A tryptophan on one of its strands is the most distinctive feature of this site on KhpA, a bacterial RNA-binding protein. Nearby helices carry a mix of basic, polar and nonpolar side chains. The binder is an antibody Fv, numbered sequentially along each chain. Nothing here has been tested at the bench: the structures and all changes in binding are a model's predictions.

Target sequence: MKDFIDFLVKKIVKNPDAVSIDETSEGTNFMFLISVDPTDMGLLIGKEGRTINSIRTLAKARAVKENIWVDVNVKETQV

Starting Fv: VH: QVQLVESGGGVVQPGRSLRLSCAASGFTFSDYVMHWVRQAPGKGLEWVAVIMNDGSNKYYTDSVKGRFTISRDNSKNTLYLQMNTLRAEDTAVYYCARHIYILLLELGSIVDVWGKGTTVTVSS VL: DIQMTQSPSSLSASVGDRVTITCRASQSRGKDLNWYQQKPGKAPKLLIYAASTLQSGVPSRFSGSGSGTDFTLTISSLQPEDFATYYCQQDWLGRLTFGGGTKVEIK

Folding the sequences together gives this model.
């Protein structure tokens, strides 16, 4: 899953080397936090959140096949 | 045509058990994520539990963990909720709900079909 | 965990009024937000999905807007059959989260 999300994000952004995917898990629940260069945030989110929502949808489709629950989110600039 | 019908509600004393059933018809039951959602009298909607398409993966709200078990029998098109060690705060109308978990054309998901509910009253 | 803050918790309005209900999610979910109508003694009914798409058979006086964390349900001209409780809803890790509800009452 992590490598799949990483692949999708790197195809979207201008700075693929700044992409990182942080994975946290609890049982069969997997949470992925996407970090990108701040200048790529608009590309990652997309108009009305359509791009990030597409990534979530594809991750959910794969999660059903892997019998896991997933969440995909974007790291905000604040800690 | 698409229909969910809950049954098995009733009046029980605290500490007792009930098993709820939800009969599905008019669709391919095994293609859908299924939920139980409850509503206490005069209160809002509270999600209770979810079960994945093949029954292999389940999740529960914290207040029912260890007491309630969601299950499904895809050969009988039936969803179940086993409720053990019932408490007064479990008093509610229990709804069975169908989840289109992957809504590709709209890039989202919806809970589109609800049963009429079955009432569980836990009182001494 | 997703927290859904819905406001107001109740409102009184007259037939013909424009009604606005808001929902705020604790995390950005893009357009993945749904609105439900529930009348007393009835199951919830889906009105709007994907923030702004009307469910089949829902009157055009209902509209939804927003993305990310802030979402709005609008009834452009309130009708007698619209007096009900409205809920926003999102899913996270297979679990559903509902707003606290907004009861729309006759003034």
């Amino acid at each position: 899953m992590k490598d799949f999300i990483d692949f999708l994000v790197k195809k979207i952004v201008k700075n693929p080397d700044a992409v990182s995917i942080d994975e946290t898990s609890e049982g069969t629940n997997f949470m992925f936090l996407i970090s990108v260069d701040p200048t790529d945030m608009g590309l990652l989110i997309g108009k009305e959140g359509r791009t990030i929502n597409s990534i979530r949808t594809l991750a959910k489709a794969r999660a059903v096949k892997e019998n896991i629950w997933v969440d995909v989110n974007v790291k905000e600039t604040q800690v | 045509q698409v229909q969910l019908v809950e049954s098995g509600g009733g009046v029980v004393q605290p500490g007792r058990s009930l098993r709820l059933s939800c009969a599905a018809s008019g669709f391919t039951f095994s293609d859908y994520v299924m939920h139980w959602v409850r509503q206490a009298p005069g209160k809002g909607l509270e999600w209770v539990a979810v079960i994945m398409n093949d029954g292999s993966n389940k999740y529960y709200t914290d207040s029912v963990k260890g007491r309630f078990t969601i299950s499904r029998d895809n050969s009988k098109n039936t969803l179940y909720l086993q409720m053990n060690t019932l408490r007064a705060e479990d008093t509610a109308v229990y709804y069975c709900a169908r989840h289109i978990y992957i809504l590709l054309l709209e890039l989202g998901s919806i809970v589109d079909v609800w049963g009429k509910g079955t009432t569980v009253t836990v009182s001494s | 965990d997703i927290q859904m803050t819905q406001s107001p918790s109740s409102l009184s309005a007259s037939v013909g009024d424009r009604v606005t209900i808001t929902c705020r999610a604790s995390q950005s979910r893009g357009k993945d937000l749904n609105w439900y109508q529930q009348k007393p003694g009835k199951a919830p009914k889906l009105l709007i999905y994907a923030a702004s798409t009307l469910q089949s058979g829902v009157p055009s006086r209902f509209s939804g807007s927003g993305s990310g964390t802030d979402f709005t349900l609008t009834i452009s001209s309130l009708q007698p059959e619209d007096f009900a409780t409205y809920y926003c809803q999102q899913d996270w890790l297979g679990r559903l989260t509902f707003g606290g509800g907004t009861k729309v009452e006759i003034k």

Each mutant is made from, and compared with, the best design up to that point, called the parent.

## Mutant 1: methionine in CDR-H3

What does heavy-chain L107M do, given that Leu107 has a backbone hydrogen bond with target Asn53?

Result: Predicted binding is stronger, and the mutant becomes the parent. Met107 only grazes target Asn53 and Arg56, while the heavy chain's own Asn53 comes to rest against target Val64. The contacts at the mutated position do not explain the gain.

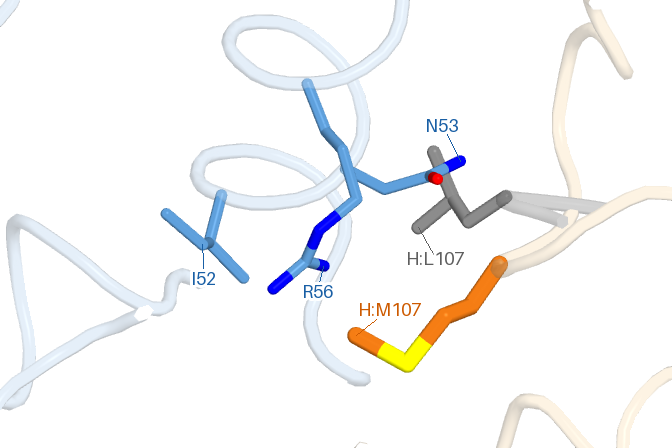
Heavy-chain L107M near target Ile52, Asn53 and Arg56, with the old side chain in gray, the new one in orange and target residues in blue. Throughout, dashed lines are the polar contacts of just the one model drawn; the text follows the consensus of the predictions, so the two can differ.

## Mutant 2: polar side chains in CDR-H3

Heavy-chain Leu103 brushes target Thr57, and Met107 brushes target Asn53 and Arg56. How does heavy-chain L103H/M107S fare?

Result: It is far inferior by the score, and the model cannot place it reliably. These nonpolar residues may support the loop's shape or shield the helix more than their light contacts suggest, though neither mutation is tested alone.

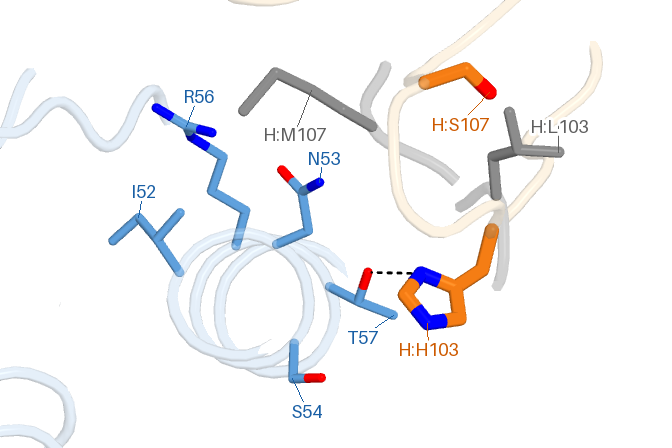
Heavy-chain L103H/M107S with target Asn53, Arg56 and Thr57.

## Mutant 3: branched side chains in CDR-H2 and CDR-L1

Heavy-chain Tyr59 just reaches target Asn29, and light-chain Gly30 has no lasting contact. What follows from heavy-chain Y59V with light-chain G30I?

Result: The pair is predicted to strengthen binding, and both mutations are carried forward. Val59 lies against target Trp69. Ile30 nestles against target Ile45, Ile52 and Val74, and its backbone hydrogen-bonds to target Arg56. Light-chain Ser28 also gains hydrogen bonds to target Asn73 and Glu76. Burying more nonpolar surface is a likely reason, but the credit cannot be divided.

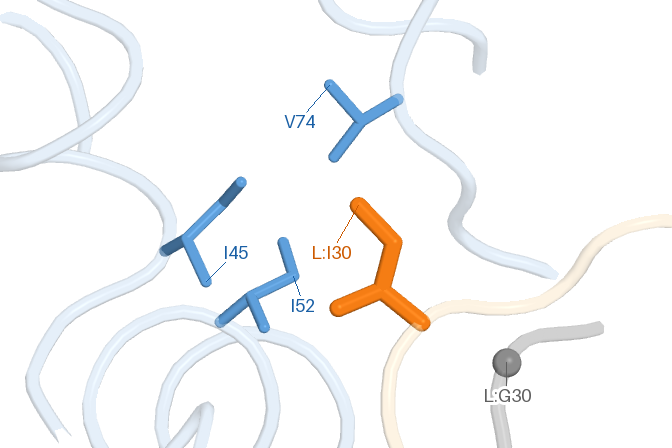
Light-chain G30I with target Ile45, Ile52 and Val74.

## Mutant 4: arginine in CDR-H2, leucine in CDR-H3

Heavy-chain Met52 sits against target Val64, Asn67, Ile68 and Trp69, while Met107 skims target Asn53, Ser54 and Thr57. What is the effect of heavy-chain M52R/M107L?

Result: Predicted binding is weaker, so the parent stays. Arg52 still lies against target Val64 and Trp69 and hydrogen-bonds to the backbone of target Ala63 and Ile68. Leu107 regains its backbone bond to target Asn53. The new bonds may not repay putting a charge in a largely nonpolar spot, but this mutant also undoes the earlier favorable L107M.

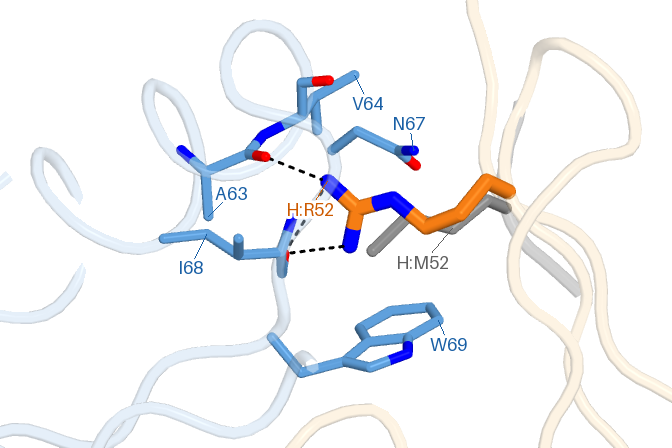
Heavy-chain M52R with target Ala63, Val64, Ile68 and Trp69.

## Mutant 5: charge changes in CDR-H3 and CDR-L1

Heavy-chain Tyr101 covers target Lys60, Ala61 and Val64. Light-chain Arg29 forms a salt bridge with target Asp71 but sits near the positive charges of target Arg56 and Lys60. What happens with heavy-chain Y101D and light-chain R29Y?

Result: This mutant is inferior by the score. Asp101 makes only faint contact with target Thr57 and Lys60, with no salt bridge, and Tyr29 hardly reaches target Asp71 and Asn73. Both positions lose their close contacts, which probably outweighs any relief from charge repulsion.

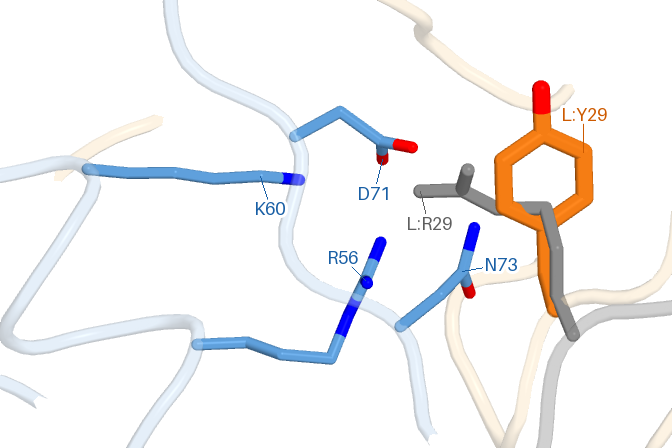
Light-chain R29Y with target Arg56, Lys60, Asp71 and Asn73.

## Mutant 6: more bulk beside the tryptophan

Heavy-chain Val50 in CDR-H2 rests against target Trp69, which light-chain Gly94 in CDR-L3 only grazes. How do heavy-chain V50F and light-chain G94I change things?

Result: Together they are predicted to weaken binding greatly, and no trustworthy complex emerges. Enlarging two residues beside the same ring may leave it too little room.

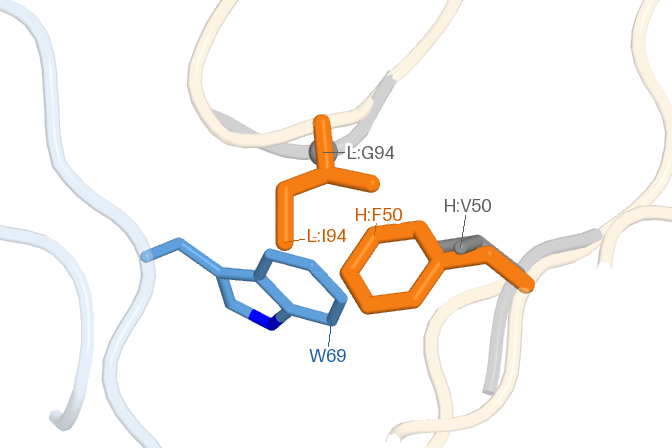
Light-chain G94I and heavy-chain V50F, laid onto the parent's pose, with target Trp69.

## Mutant 7: serine in CDR-H3, aspartate in CDR-L1

Heavy-chain Tyr101 lies across target Lys60, Ala61 and Val64, and light-chain Ser28 hydrogen-bonds to target Asn73 and Glu76. What comes of heavy-chain Y101S with light-chain S28D?

Result: Predicted binding is much weaker. Ser101 keeps only a slight touch on target Ala61, and Asp28 holds no stable contact. Light-chain Ile30 also loses target Ile45. Serine is probably too small to cover the helix as tyrosine does, and aspartate may be repelled by target Glu76.

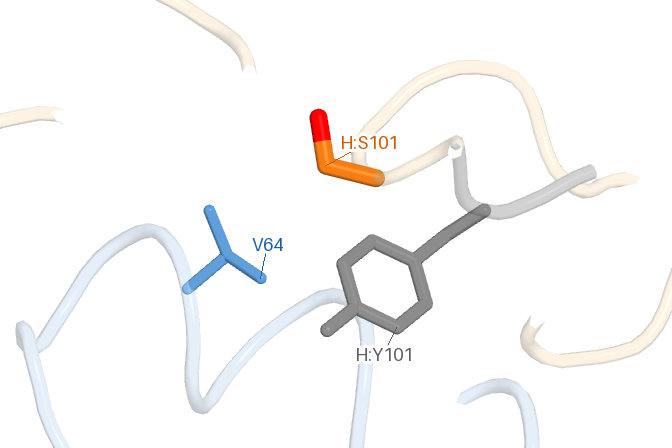
Heavy-chain Y101S with target Val64.

## Mutant 8: arginine in CDR-H2, methionine in CDR-L3

Heavy-chain Met52 touches target Val64, Asn67, Ile68 and Trp69. Light-chain Leu93 spans target Asn29, Met31, Trp69, Val70 and Asp71. Where does heavy-chain M52R with light-chain L93M land?

Result: By the score it is far inferior. Met93 keeps the leucine's partners and adds target Phe30, and Arg52 again bonds to the backbone of target Ile68, but heavy-chain Val33 loses target Trp69. The contacts hardly account for so large a drop. Arg52 is a suspect, since both mutants carrying it fall behind, but it is never tested alone.

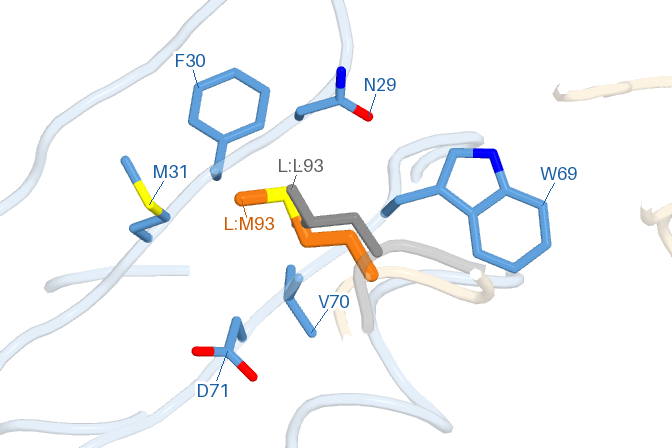
Light-chain L93M with target Asn29, Met31, Trp69 and Asp71.

## Mutant 9: adjacent aromatics in CDR-L1

Light-chain Ile30 touches target Ile45, Ile52 and Val74 and has a backbone bond to target Arg56, with which light-chain Asp32 forms a salt bridge. What does light-chain I30W/D32W do?

Result: It is predicted to weaken binding. Trp30 lies against target Glu48, Gly49 and Asn53, away from the nonpolar patch. Trp32 meets target Asn53 and Arg56 but cannot make a salt bridge, and light-chain Ser28 loses its hydrogen bonds. The large rings seem to trade well-matched contacts for less suitable ones.

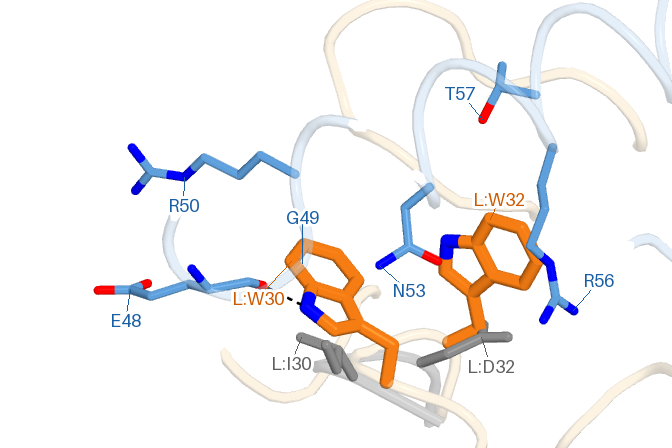
Light-chain I30W/D32W with target Glu48, Gly49, Asn53 and Arg56.

## Mutant 10: charge changes in CDR-L3

Light-chain Asp91 pairs with target Lys60, and Leu93 lies over the target strands around Met31 and Trp69. How does light-chain D91S/L93K compare?

Result: Predicted binding is far weaker, with no dependable pose. The mutant removes a salt-bridge partner and puts a charge on a largely nonpolar surface; either could be responsible.

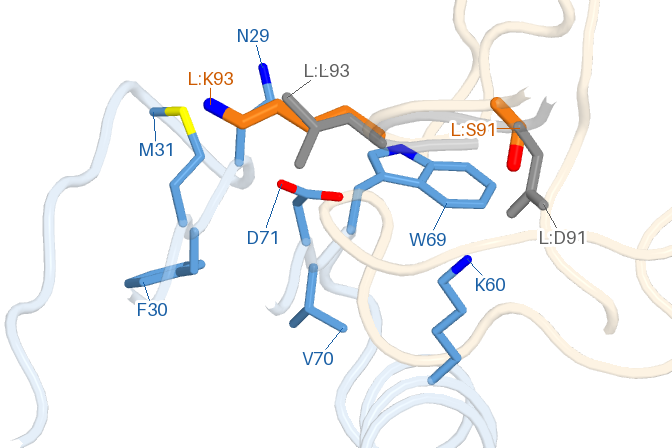
Light-chain D91S/L93K, laid onto the parent's pose, with target Met31, Lys60, Trp69 and Asp71.

## Mutant 11: phenylalanine in CDR-H2, leucine in CDR-L1

Heavy-chain Asn57 hydrogen-bonds to target Thr28, Trp69 and the backbone of Asn67. Light-chain Ile30 occupies the patch at target Ile45, Ile52 and Val74. What about heavy-chain N57F with light-chain I30L?

Result: The mutant is greatly inferior by the score, and its placement is uncertain. A phenylalanine side chain cannot reproduce asparagine's hydrogen bonds, which seems the likelier cause, although leucine's different branching may also matter.

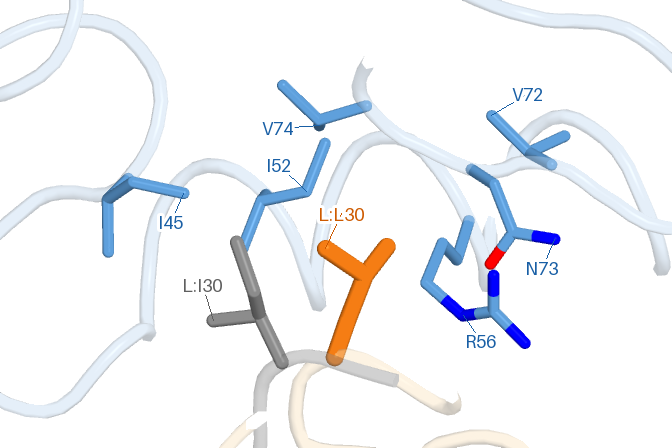
Light-chain I30L with target Ile45, Ile52, Arg56 and Val74.

## Mutant 12: a longer amide in CDR-H2

Heavy-chain Asn53 leans against target Val64. Does heavy-chain N53Q make a difference?

Result: Predicted binding is essentially unchanged, and the parent is kept. Gln53 makes the same contact, so either amide seems to serve. Elsewhere, the salt bridge from heavy-chain Glu106 to target Arg50 disappears without evident cost.

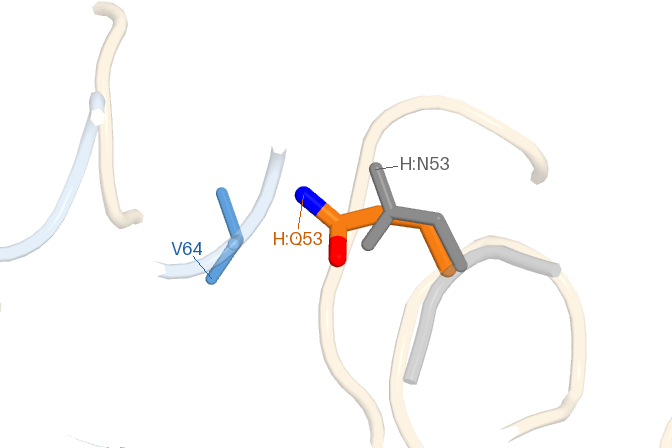
Heavy-chain N53Q with target Val64.

## Mutant 13: leucine to isoleucine in CDR-H3

In the parent, heavy-chain Leu103 rests on target Thr57. How does heavy-chain L103I perform?

Result: The two are about level by the score, and the mutation is not kept. Ile103 lightly touches target Leu58 and Ala61 instead, suggesting that exact shape matters little between these two nonpolar residues.

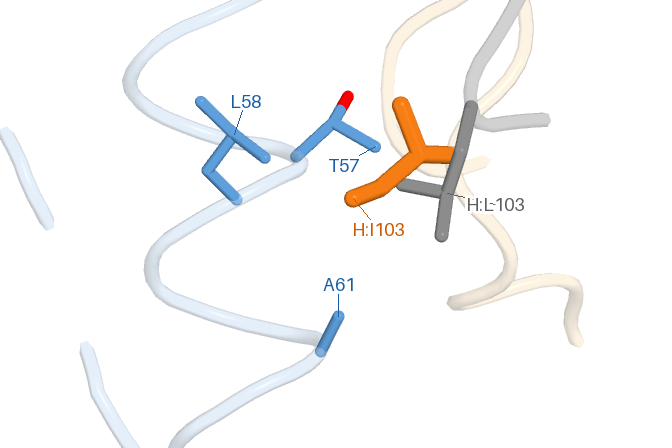
Heavy-chain L103I with target Thr57, Leu58 and Ala61.

## Mutant 14: threonine in CDR-H3

Heavy-chain Gly108 makes glancing contact with target Thr57. What does heavy-chain G108T bring?

Result: It is predicted to leave binding about the same, so the parent stands. Thr108 touches target Thr57 just as lightly. There appears to be room for the side chain but little for it to grip.

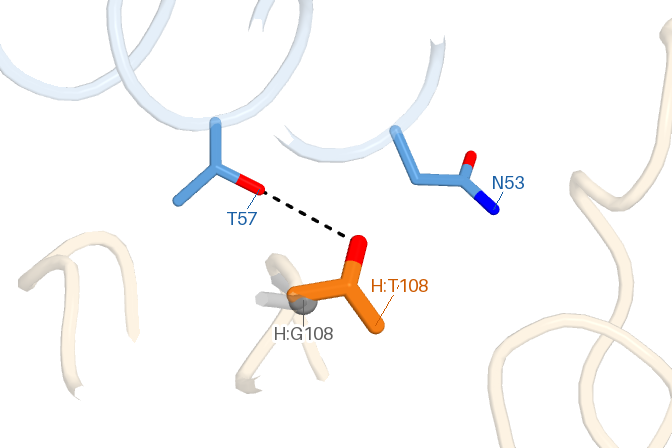
Heavy-chain G108T with target Asn53 and Thr57.

## Mutant 15: threonine in CDR-L3

Light-chain Gly94 makes glancing contact with target Trp69. What does light-chain G94T do?

Result: This single mutation is predicted to weaken binding severely, and the model finds no convincing pose. As with G94I, a branched side chain may crowd the tryptophan, or the loop may need a backbone shape that glycine adopts more easily. A faint contact need not mean that a position is free to change.

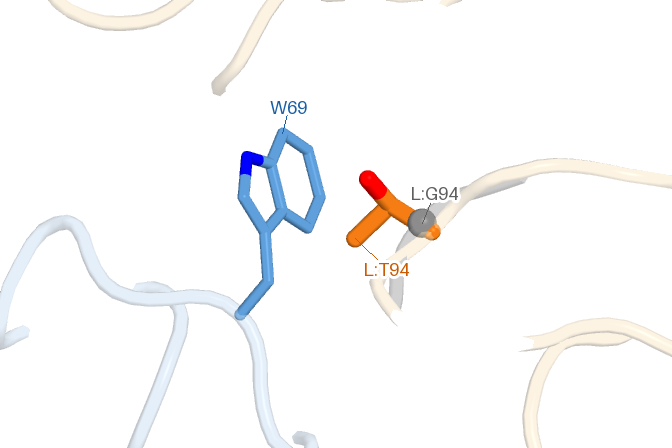
Light-chain G94T, laid onto the parent's pose, with target Trp69.

## Mutant 16: isoleucine to leucine in CDR-H3

Heavy-chain Ile102 now only skims target Thr57. What is the effect of heavy-chain I102L?

Result: Predicted binding stays about the same, as does that contact, and the parent is retained. Heavy-chain Ser109 gains a hydrogen bond to target Lys60 while heavy-chain Glu106 loses target Arg50, changes that may offset each other.

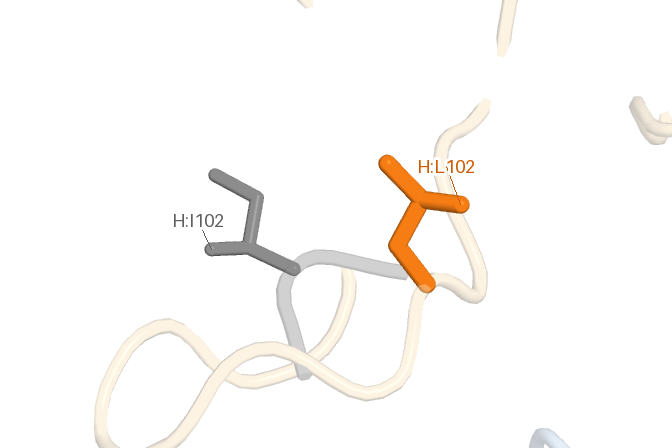
Close-up of heavy-chain I102L, with no target residue near enough to be drawn.

## Mutant 17: replacing basic residues in CDR-L1

Light-chain Arg29 pairs with target Asp71, close to target Arg56 and Lys60. Light-chain Lys31 pairs with target Glu48, touches target Gly49 and has a backbone bond to target Asn53. How does light-chain R29W/K31G fare?

Result: It is superior by the score, and both mutations are kept. Trp29 lies against target Asp71, while Gly31 only brushes the lysine's former partners. Light-chain Asp32 gains a salt bridge to target Lys60, and heavy-chain Met107 gains a backbone bond to target Asn53 and contact with target Leu58. Shedding positive charge near the basic helix may outweigh the lost salt bridges. R29Y also removes a charge, but it comes with Y101D and makes looser contact, so neither mutation here can be credited alone.

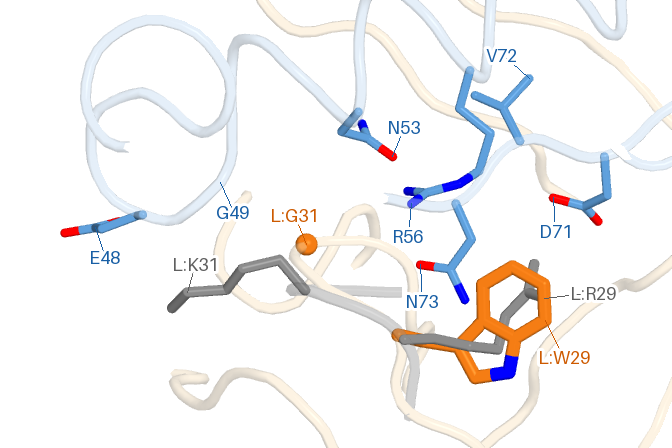
Light-chain R29W/K31G with target Glu48, Asn53, Arg56 and Asp71.

## The resulting design

This last mutant is the best overall, carrying heavy-chain Y59V/L107M and light-chain R29W/G30I/K31G. Its interface is modelled with confidence, and its predicted binding is far stronger than that of the starting Fv.

Final Fv: VH: QVQLVESGGGVVQPGRSLRLSCAASGFTFSDYVMHWVRQAPGKGLEWVAVIMNDGSNKVYTDSVKGRFTISRDNSKNTLYLQMNTLRAEDTAVYYCARHIYILLLEMGSIVDVWGKGTTVTVSS VL: DIQMTQSPSSLSASVGDRVTITCRASQSWIGDLNWYQQKPGKAPKLLIYAASTLQSGVPSRFSGSGSGTDFTLTISSLQPEDFATYYCQQDWLGRLTFGGGTKVEIK

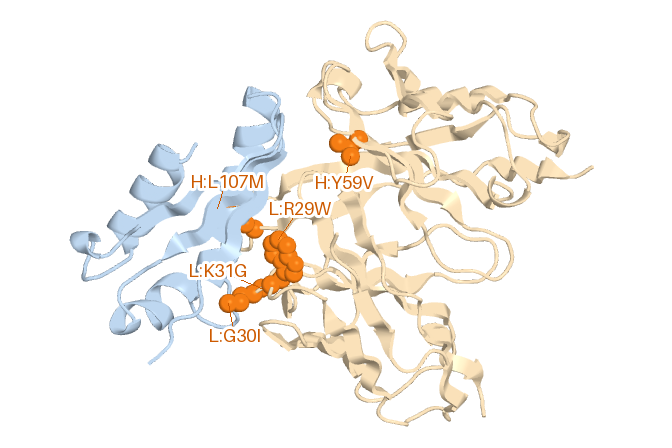
The whole final complex, with the target in pale blue, the binder in pale orange and the side chains that differ from the start as orange spheres.

## What the target wants

The predictions favor a close-fitting, mostly nonpolar cradle for target Trp69, made of heavy-chain Val33, Val50, Met52 and Val59 and light-chain Leu93. Heavy-chain Asn57 supplies hydrogen bonds at its rim, and light-chain position 94 is best left as glycine. Mutants that add bulk or positive charge around this ring fare poorly.

Along the target helix from Asn53 to Val64, they favor tyrosine at heavy-chain 101, methionine at 107 and leucine or isoleucine at 102 and 103. Mutants with small polar residues at 101 or 107 fall behind, though each carries a second mutation. Conservative swaps at heavy-chain 53, 102 and 103, and threonine at 108, change little.

On the light chain, the best design offers Ile30 to target Ile45 and Ile52, Ser28 to target Glu76, Trp29 to target Asp71, and Asp32 and Asp91 to target Arg56 and Lys60. The predictions favor keeping those acidic partners, avoiding paired bulky rings at 30 and 32, and limiting positive charge in CDR-L1, even at the price of a salt bridge.